Target, a DNA-binding MarR family transcriptional regulator: MTTDDLPTRTEAVRALEAQFGELINRMRRVLTENAQRVSPGMLPGAYKVFTTVVNRERISQSALAEVLMVDKGQLSRTARELEQLGLIQRESDPDDGRASILSPTALGLERLAAARAPQEHTLMGTLRDWPLDDIHNLTRLLHALSAGALPGAEAAAGTGTPASDDRAPASQSLLDPVAPA

Starting design, a 64-residue minibinder: SEEREEIEEIIEELEEALEELEGDQELVKDSDFGDDFINFYKVVMKILYKMLKQRLEEYKALLQ

In silico complex, binder last:
Amino acid sequence: MTTDDLPTRTEAVRALEAQFGELINRMRRVLTENAQRVSPGMLPGAYKVFTTVVNRERISQSALAEVLMVDKGQLSRTARELEQLGLIQRESDPDDGRASILSPTALGLERLAAARAPQEHTLMGTLRDWPLDDIHNLTRLLHALSAGALPGAEAAAGTGTPASDDRAPASQSLLDPVAPA
Amino acid sequence: SEEREEIEEIIEELEEALEELEGDQELVKDSDFGDDFINFYKVVMKILYKMLKQRLEEYKALLQ
């Protein structure tokens, strides 16, 4: 072991960062393709609004803006566009006549399912031919990295505590434009 | 100076990347897709966010 590991370590960390970036770019390309399959010209930000309405089944426009952390005016325009495309529908909140409740339409659900059907980028498929030990080692290293611990420390501590909140903080939306670097 | 301008450009790129990543996390967070694929991207995004955030803070410190 030499004391000259610092330049090599920096290079390795930057290479790892780049590989994670490539994985995210791959995910973004899939989402961009799905958006186009739902409706030609749909941008990833509008797709995000649409899929959030689908996942929530019913959500007020104000709650949607809070969940996505986006400007209310921008969200209002995107929701109107989705409604005009027939993908979502709007109704008045019976408890507050000024509030709008958004929900998917039957057409919207059909379009989304069709858009997702060709996308079979599953983790199982990607790792199908990997040695099982490599999958286990990657899992261990990712957990250690996420917790800020050294990989060897978990072996000394036994099974540890796997329970963790996987909920990331709500983040500001990139309704438009999502430009890949 | 050219060095300051280069650092400022890197900061802008990092800030844009962090914003994009925050938006991506919401897409994955609300998805009803297969759990193992979604969980994988959640872990990758969480790790990348921490790495980019640390780099952003380091570059901002160079301007102080």
């Amino acid at each position: 072991m030499t004391t000259d590991d610092l330049p090599t370590r920096t290079e390795a960390v930057r290479a790892l960062e780049a590989q994670f970036g490539e994985l995210i770019n791959r995910m973004r390309r899939v989402l961009t393709e799905n958006a186009q399959r739902v409706s030609p010209g749909m941008l990833p930000g509008a797709y995000k609004v649409f899929t959030t309405v689908v996942n929530r089944e019913r959500i007020s426009q104000s709650a949607l803006a809070e969940v996505l952390m986006v400007d209310k005016g921008q969200l209002s325009r995107t929701a109107r566009e989705l409604e005009q495309l027939g993908l979502i529908q709007r109704e008045s909140d019976p408890d507050d006549g000024r509030a709008s409740i958004l929900s998917p339409t039957a057409l919207g659900l059909e379009r989304l399912a069709a858009a997702r059907a060709p996308q079979e980028h599953t983790l199982m498929g990607t790792l199908r031919d990997w040695p099982l030990d490599d999958i286990h080692n990657l899992t261990r290293l990712l957990h250690a990295l996420s917790a800020g611990a050294l990989p060897g420390a978990e072996a000394a501590a036994g099974t540890g505590t796997p329970a963790s909140d996987d909920r990331a903080p709500a983040s500001q939306s990139l309704l438009d434009p999502v430009a890949p670097a | 100076s050219e060095e300051r301008e280069e650092i400022e450009e890197i900061i802008e790129e990092l800030e844009e990347a962090l914003e994009e990543l925050e938006g991506d996390q919401e897409l994955v967070k609300d998805s009803d897709f297969g759990d193992d694929f979604i969980n994988f991207y959640k872990v990758v995004m969480k790790i990348l966010y921490k790495m980019l955030k640390q780099r952003l803070e380091e570059y901002k410190a160079l301007l102080q």

The site was mostly helical. Binder helix 2 lay along a hydrophobic surface including target F20, L23, I24, M27, L123, L142 and L145. Helix 1 met target I24, M27, R28, L31 and K48, and the acidic connecting loop paired with target R56 and R116. All structures and outcomes here were computed rather than measured.

The first step introduced D24→M and R55→H. Binder D24 had contacted target M27 and formed a salt bridge with R28, while binder R55 had paired with target E17 beside the like-charged R14. The mutations were judged a large loss for predicted binding, and the starting design remained the incumbent. The variant could not be placed reliably on the target; removing both salt bridges was a plausible cause.

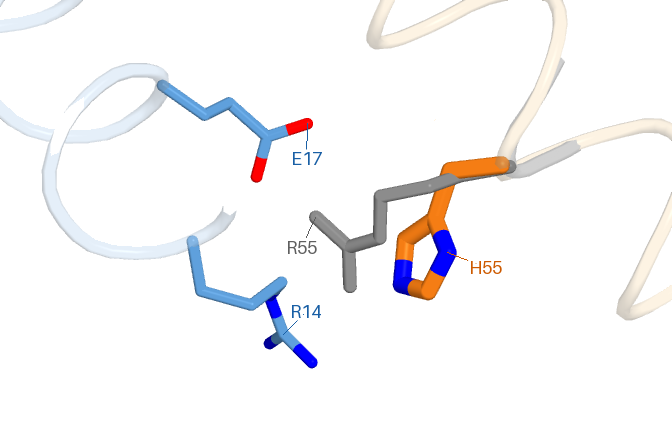
R55→H is overlaid on the earlier pose near target R14 and E17, with the old side chain gray, the new one orange and target residues blue. Each close-up shows one of several predicted models, with close polar atoms joined by dashes; the description keeps to bonds found in a majority of the models.

Next came G23→F and L48→Y. Binder G23 had no consistent partner, and L48 had rested against target F20. Predicted engagement intensified, and both mutations were carried forward. In a shifted pose, Y48 covered target F20 and G21, and binder M51 reached target L16, while F23 made no lasting contact. The larger ring at position 48 may have filled space beside the target glycine, although neither mutation was tested alone.

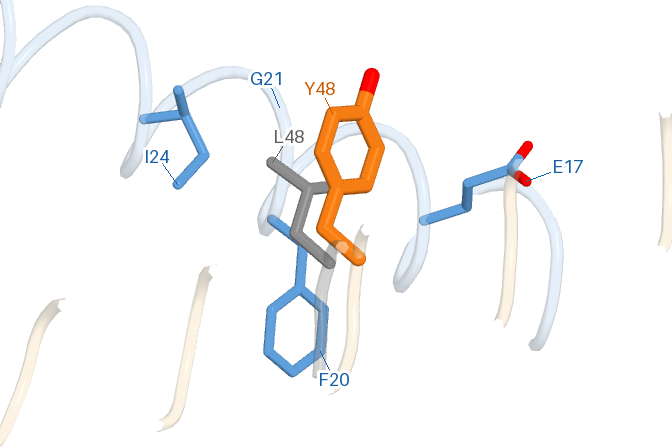
L48→Y is shown with target E17, F20, G21 and I24.

Y41→L and I47→F altered helix 2, where Y41 had touched target L23 and M27, and I47 target F20 and L145. The pair appeared to hurt modelled binding and was discarded. L41 kept only target M27, whereas F47 retained its partners. The pose moved and binder F40, V44 and M51 lost hydrophobic contacts, suggesting a poorer helix fit that new loop hydrogen bonds did not offset.

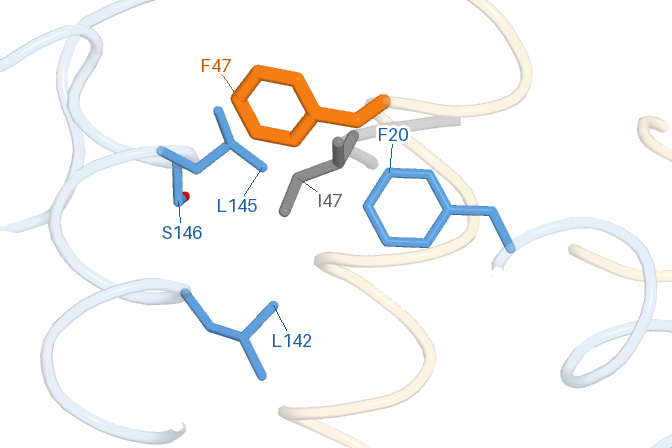
I47→F is shown with target F20, L142, L145 and S146.

The following step combined E26→F and M45→T. Binder E26 had made a backbone hydrogen bond with target K48, and M45 had contacted target I24 and M27. The result was a gain for predicted binding and became the incumbent. F26 settled among target K48, L68, V70 and L174, T45 kept the methionine's partners, and binder K29 hydrogen-bonded to the backbone of target L68 as the pose adjusted. Covering a nonpolar patch with a ring was a likely explanation, though T45 may have contributed.

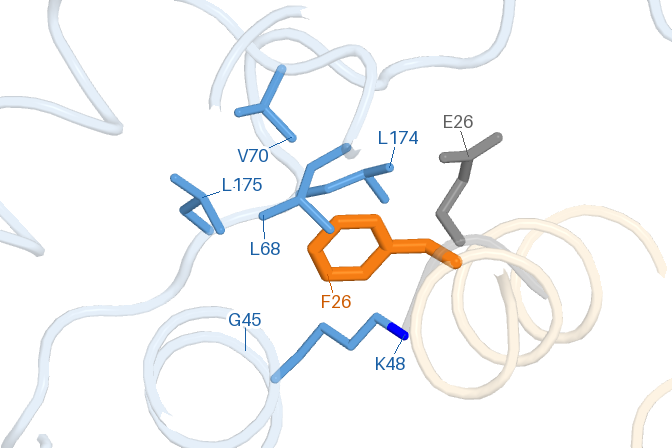
E26→F is shown with target G45, K48, L68, V70, L174 and L175, with the old binder overlaid on the new pose.

D24→G and V28→I replaced the aspartate paired with target R28 and a valine, both of which had touched target M27. Predicted engagement faded sharply, so the incumbent stood. G24 only grazed target R28, and I28 moved to target L31. Glycine removed the charge pair and may also have loosened helix 1.

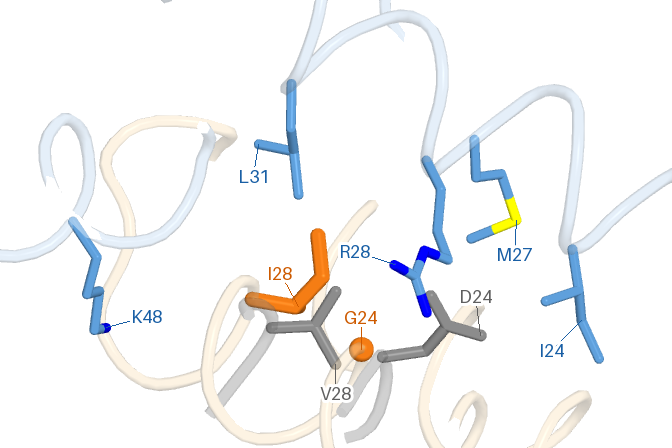
D24→G and V28→I are shown with target I24, M27, R28, L31 and K48.

L21→Y and D24→Y followed. Binder L21 had leaned on target I24, and D24 on target M27 and R28. These mutations seemed to hurt computed binding greatly and were dropped. Both tyrosines touched target I24, and Y24 kept the aspartate's partners, hydrogen-bonding to target R28. A neutral hydrogen bond was perhaps a poor substitute for the salt bridge, and the added bulk may have displaced the binder.

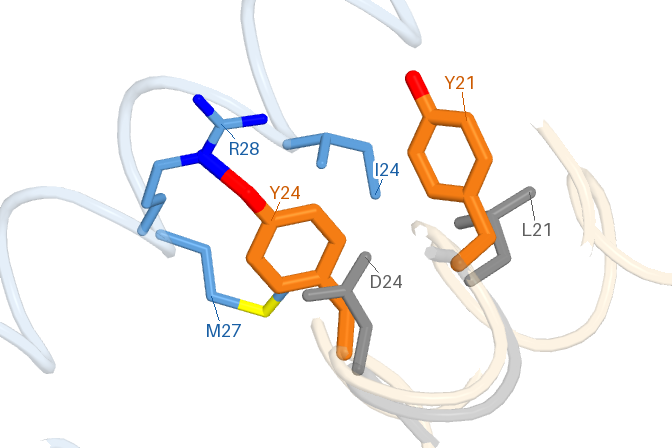
D24→Y and L21→Y are shown with target I24, M27 and R28.

S31→E and D32→M changed the binder loop. S31 had hydrogen-bonded to target K48, and D32 had held target R116 through a salt bridge and a backbone hydrogen bond. The prediction was a large loss for binding, and neither was kept. E31 found no regular partner, while M32 relocated to target T52, N55, R56 and V67. These contacts apparently could not replace the loop's polar anchors.

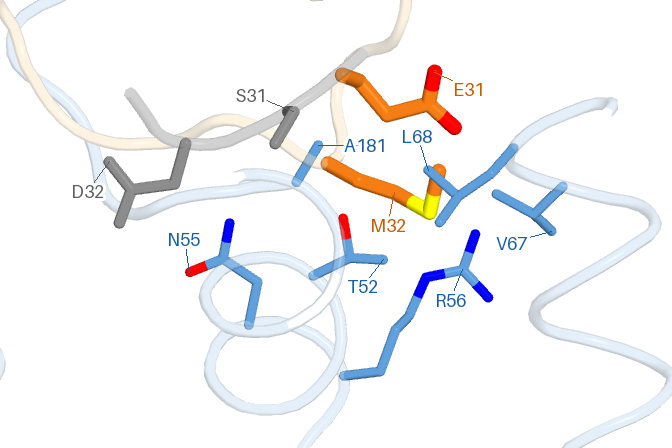
D32→M and S31→E are shown with target T52, N55, R56, V67, L68 and A181, with the old binder overlaid on the new pose.

F37→Y and Y41→E replaced rings that had contacted target L123 and M27, respectively. Modelled engagement weakened greatly, leaving the incumbent in place. Y37 spread its contacts and hydrogen-bonded to target T126, and E41 formed a salt bridge with target K48. However, binder helix 1 lost interactions with target I24, M27 and R28. A charge on the hydrophobic face may have pulled the binder out of position.

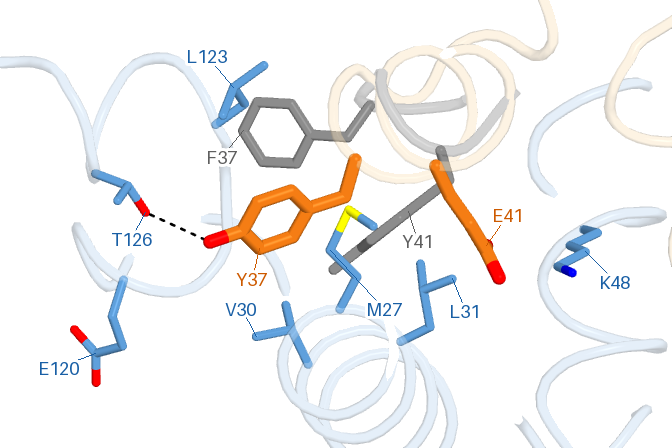
F37→Y and Y41→E are shown with target M27, V30, L31, K48, E120, L123 and T126, with the old binder overlaid on the new pose.

The next step made F23→D and L27→R. Binder F23 had brushed target G45 and L174, and L27 had sat against target L31 and P44. The pair appeared very harmful to predicted binding and was rejected. Neither new residue held a contact, and binder F26 left target K48 and L68. Charged side chains probably suited this largely nonpolar surface poorly.

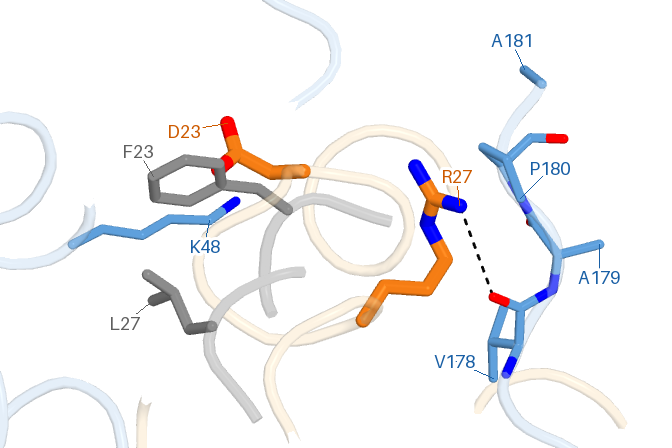
L27→R and F23→D are shown with target K48, V178, A179, P180 and A181, with the old binder overlaid on the new pose.

D30→Y and K46→W enlarged two binder residues: D30 had lightly touched target K48 and V67, and K46 target S146. The step was a loss for predicted binding and was not retained. Y30 met target V67 and M69, and W46 rested on target S146, but binder K29 lost its hydrogen bond to target L68. The added contacts did not clearly explain the decline.

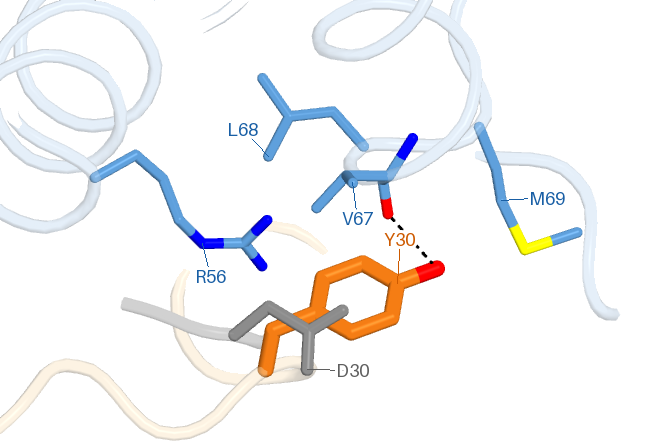
D30→Y is shown with target R56, V67, L68 and M69.

T45→Y came with Y49→N. Binder T45 had contacted target I24 and M27, while Y49 had skimmed target D165. Expected engagement fell steeply, and the incumbent was unchanged. Y45 only grazed target I24, N49 had no stable partner, and binder D24 and F26 lost contacts. A rigid ring at position 45 may have fitted badly where threonine or flexible methionine had been accommodated.

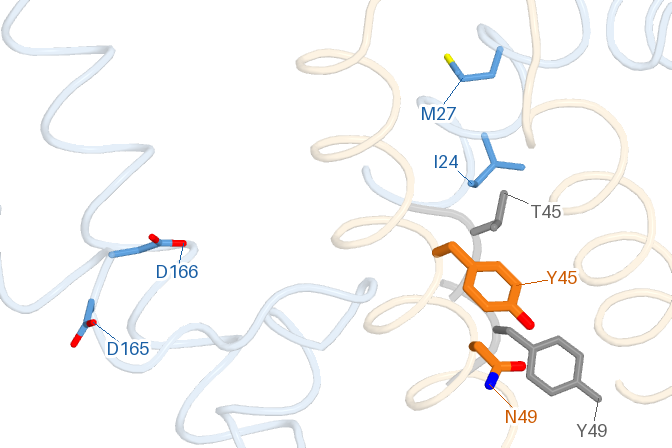
T45→Y and Y49→N are shown with target I24, M27, D165 and D166.

D35→E and I47→T were then combined. Binder D35 had lacked a persistent contact, whereas I47 had nestled among target F20, L142, L145 and S146. The mutations seemed to damage modelled binding severely and were discarded. E35 remained unengaged, and T47 kept only target F20. The smaller, polar threonine probably left this hydrophobic pocket underfilled.

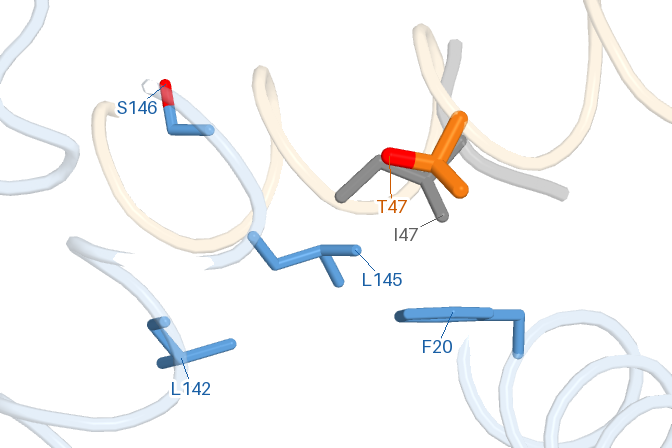
I47→T is shown with target F20, L142, L145 and S146.

Another step introduced V28→T and Y59→E. Binder V28 had touched target M27, and Y59 had no consistent partner. This was a gain for predicted binding, and the variant became the incumbent. T28 and E59 made only glancing contact with target K48 and R14, respectively. Binder D30 gained a salt bridge with target R56 and Y41 reached target I24, although binder D24 and T45 lost packing. Better charge complementarity was possible, but the contacts gave no clear explanation.

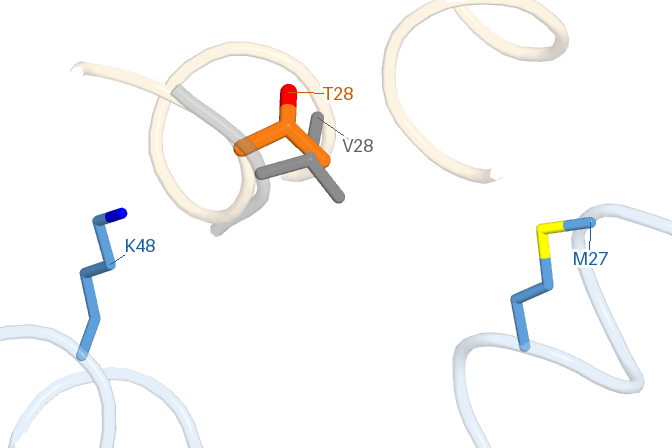
V28→T is shown with target M27 and K48.

F23→E and Q25→M altered helix 1, where F23 now lay against target P44 and L174 and Q25 had no regular contact. Predicted engagement faded markedly, and neither was adopted. In the shifted pose, neither new residue held on to the target, and binder V44 lost target M27. Glutamate was presumably a poor match for the proline and leucine that the ring had covered.

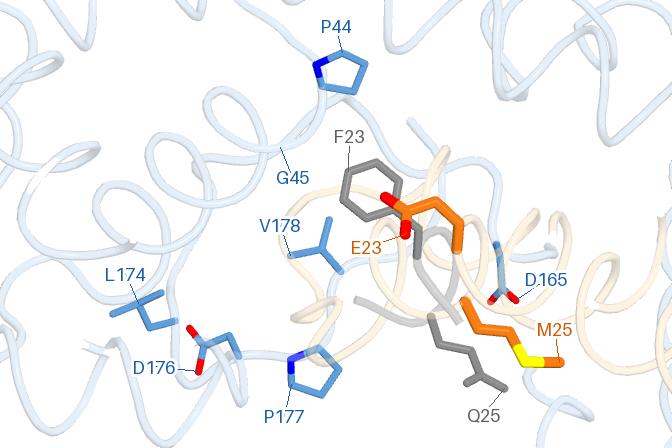
F23→E and Q25→M are shown with target P44, G45, D165, L174, D176, P177 and V178.

F23→N and Y49→H replaced the same ring beside target P44 and L174, along with a tyrosine that had no lasting contact. The pair appeared to hurt computed binding greatly, and the incumbent stood. Neither replacement engaged the target, and binder F26 moved from target K48 and L68 to R28 and L31. Because asparagine is neutral, this suggested that losing the nonpolar ring mattered even without added charge, though H49 may have shared responsibility.

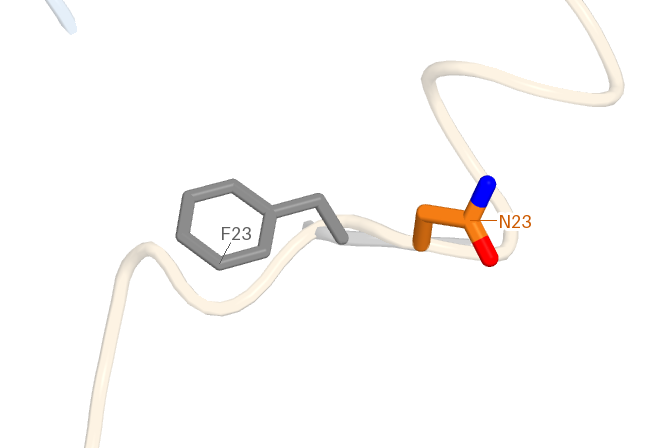
F23→N is shown with the old binder overlaid on the new pose and no target residue near enough to draw.

The best design carried G23→F, E26→F, V28→T, M45→T, L48→Y and Y59→E. It had a confidently modelled interface and was predicted to bind far better than the start.

Final design: SEEREEIEEIIEELEEALEELEFDQFLTKDSDFGDDFINFYKVVTKIYYKMLKQRLEEEKALLQ

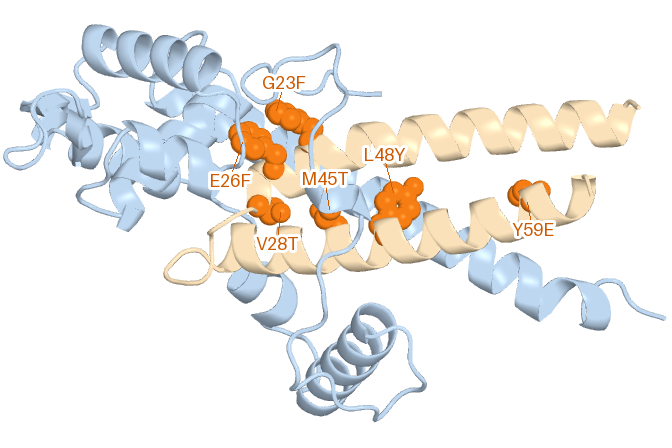
The final complex is shown with the target pale blue, the binder pale orange and side chains differing from the start as orange spheres.

Overall, the predictions favored a hydrophobic face on binder helix 2, formed by F37, F40, Y41, V44, I47, Y48 and M51, against the surface around target F20, I24 and M27. On helix 1, they favored aromatic F23 and F26 and aliphatic L27, which together covered target L31, P44, L68, V70 and L174. Polar anchors bordered this core: binder D24, D30 and D35 paired with target R28, R56 and R116, respectively, binder S31 with target K48, and binder R55 with target E17.

Because mutations came in pairs, preferences at single positions remained inferences. The predictions disfavored variants that removed the binder's acid at 24, placed polar or charged residues at 23 or 27, replaced Y41 or I47, put a bulky ring at 45, or exchanged the loop's small polar residues for larger ones. New contacts often failed to help predicted binding when existing anchors were displaced.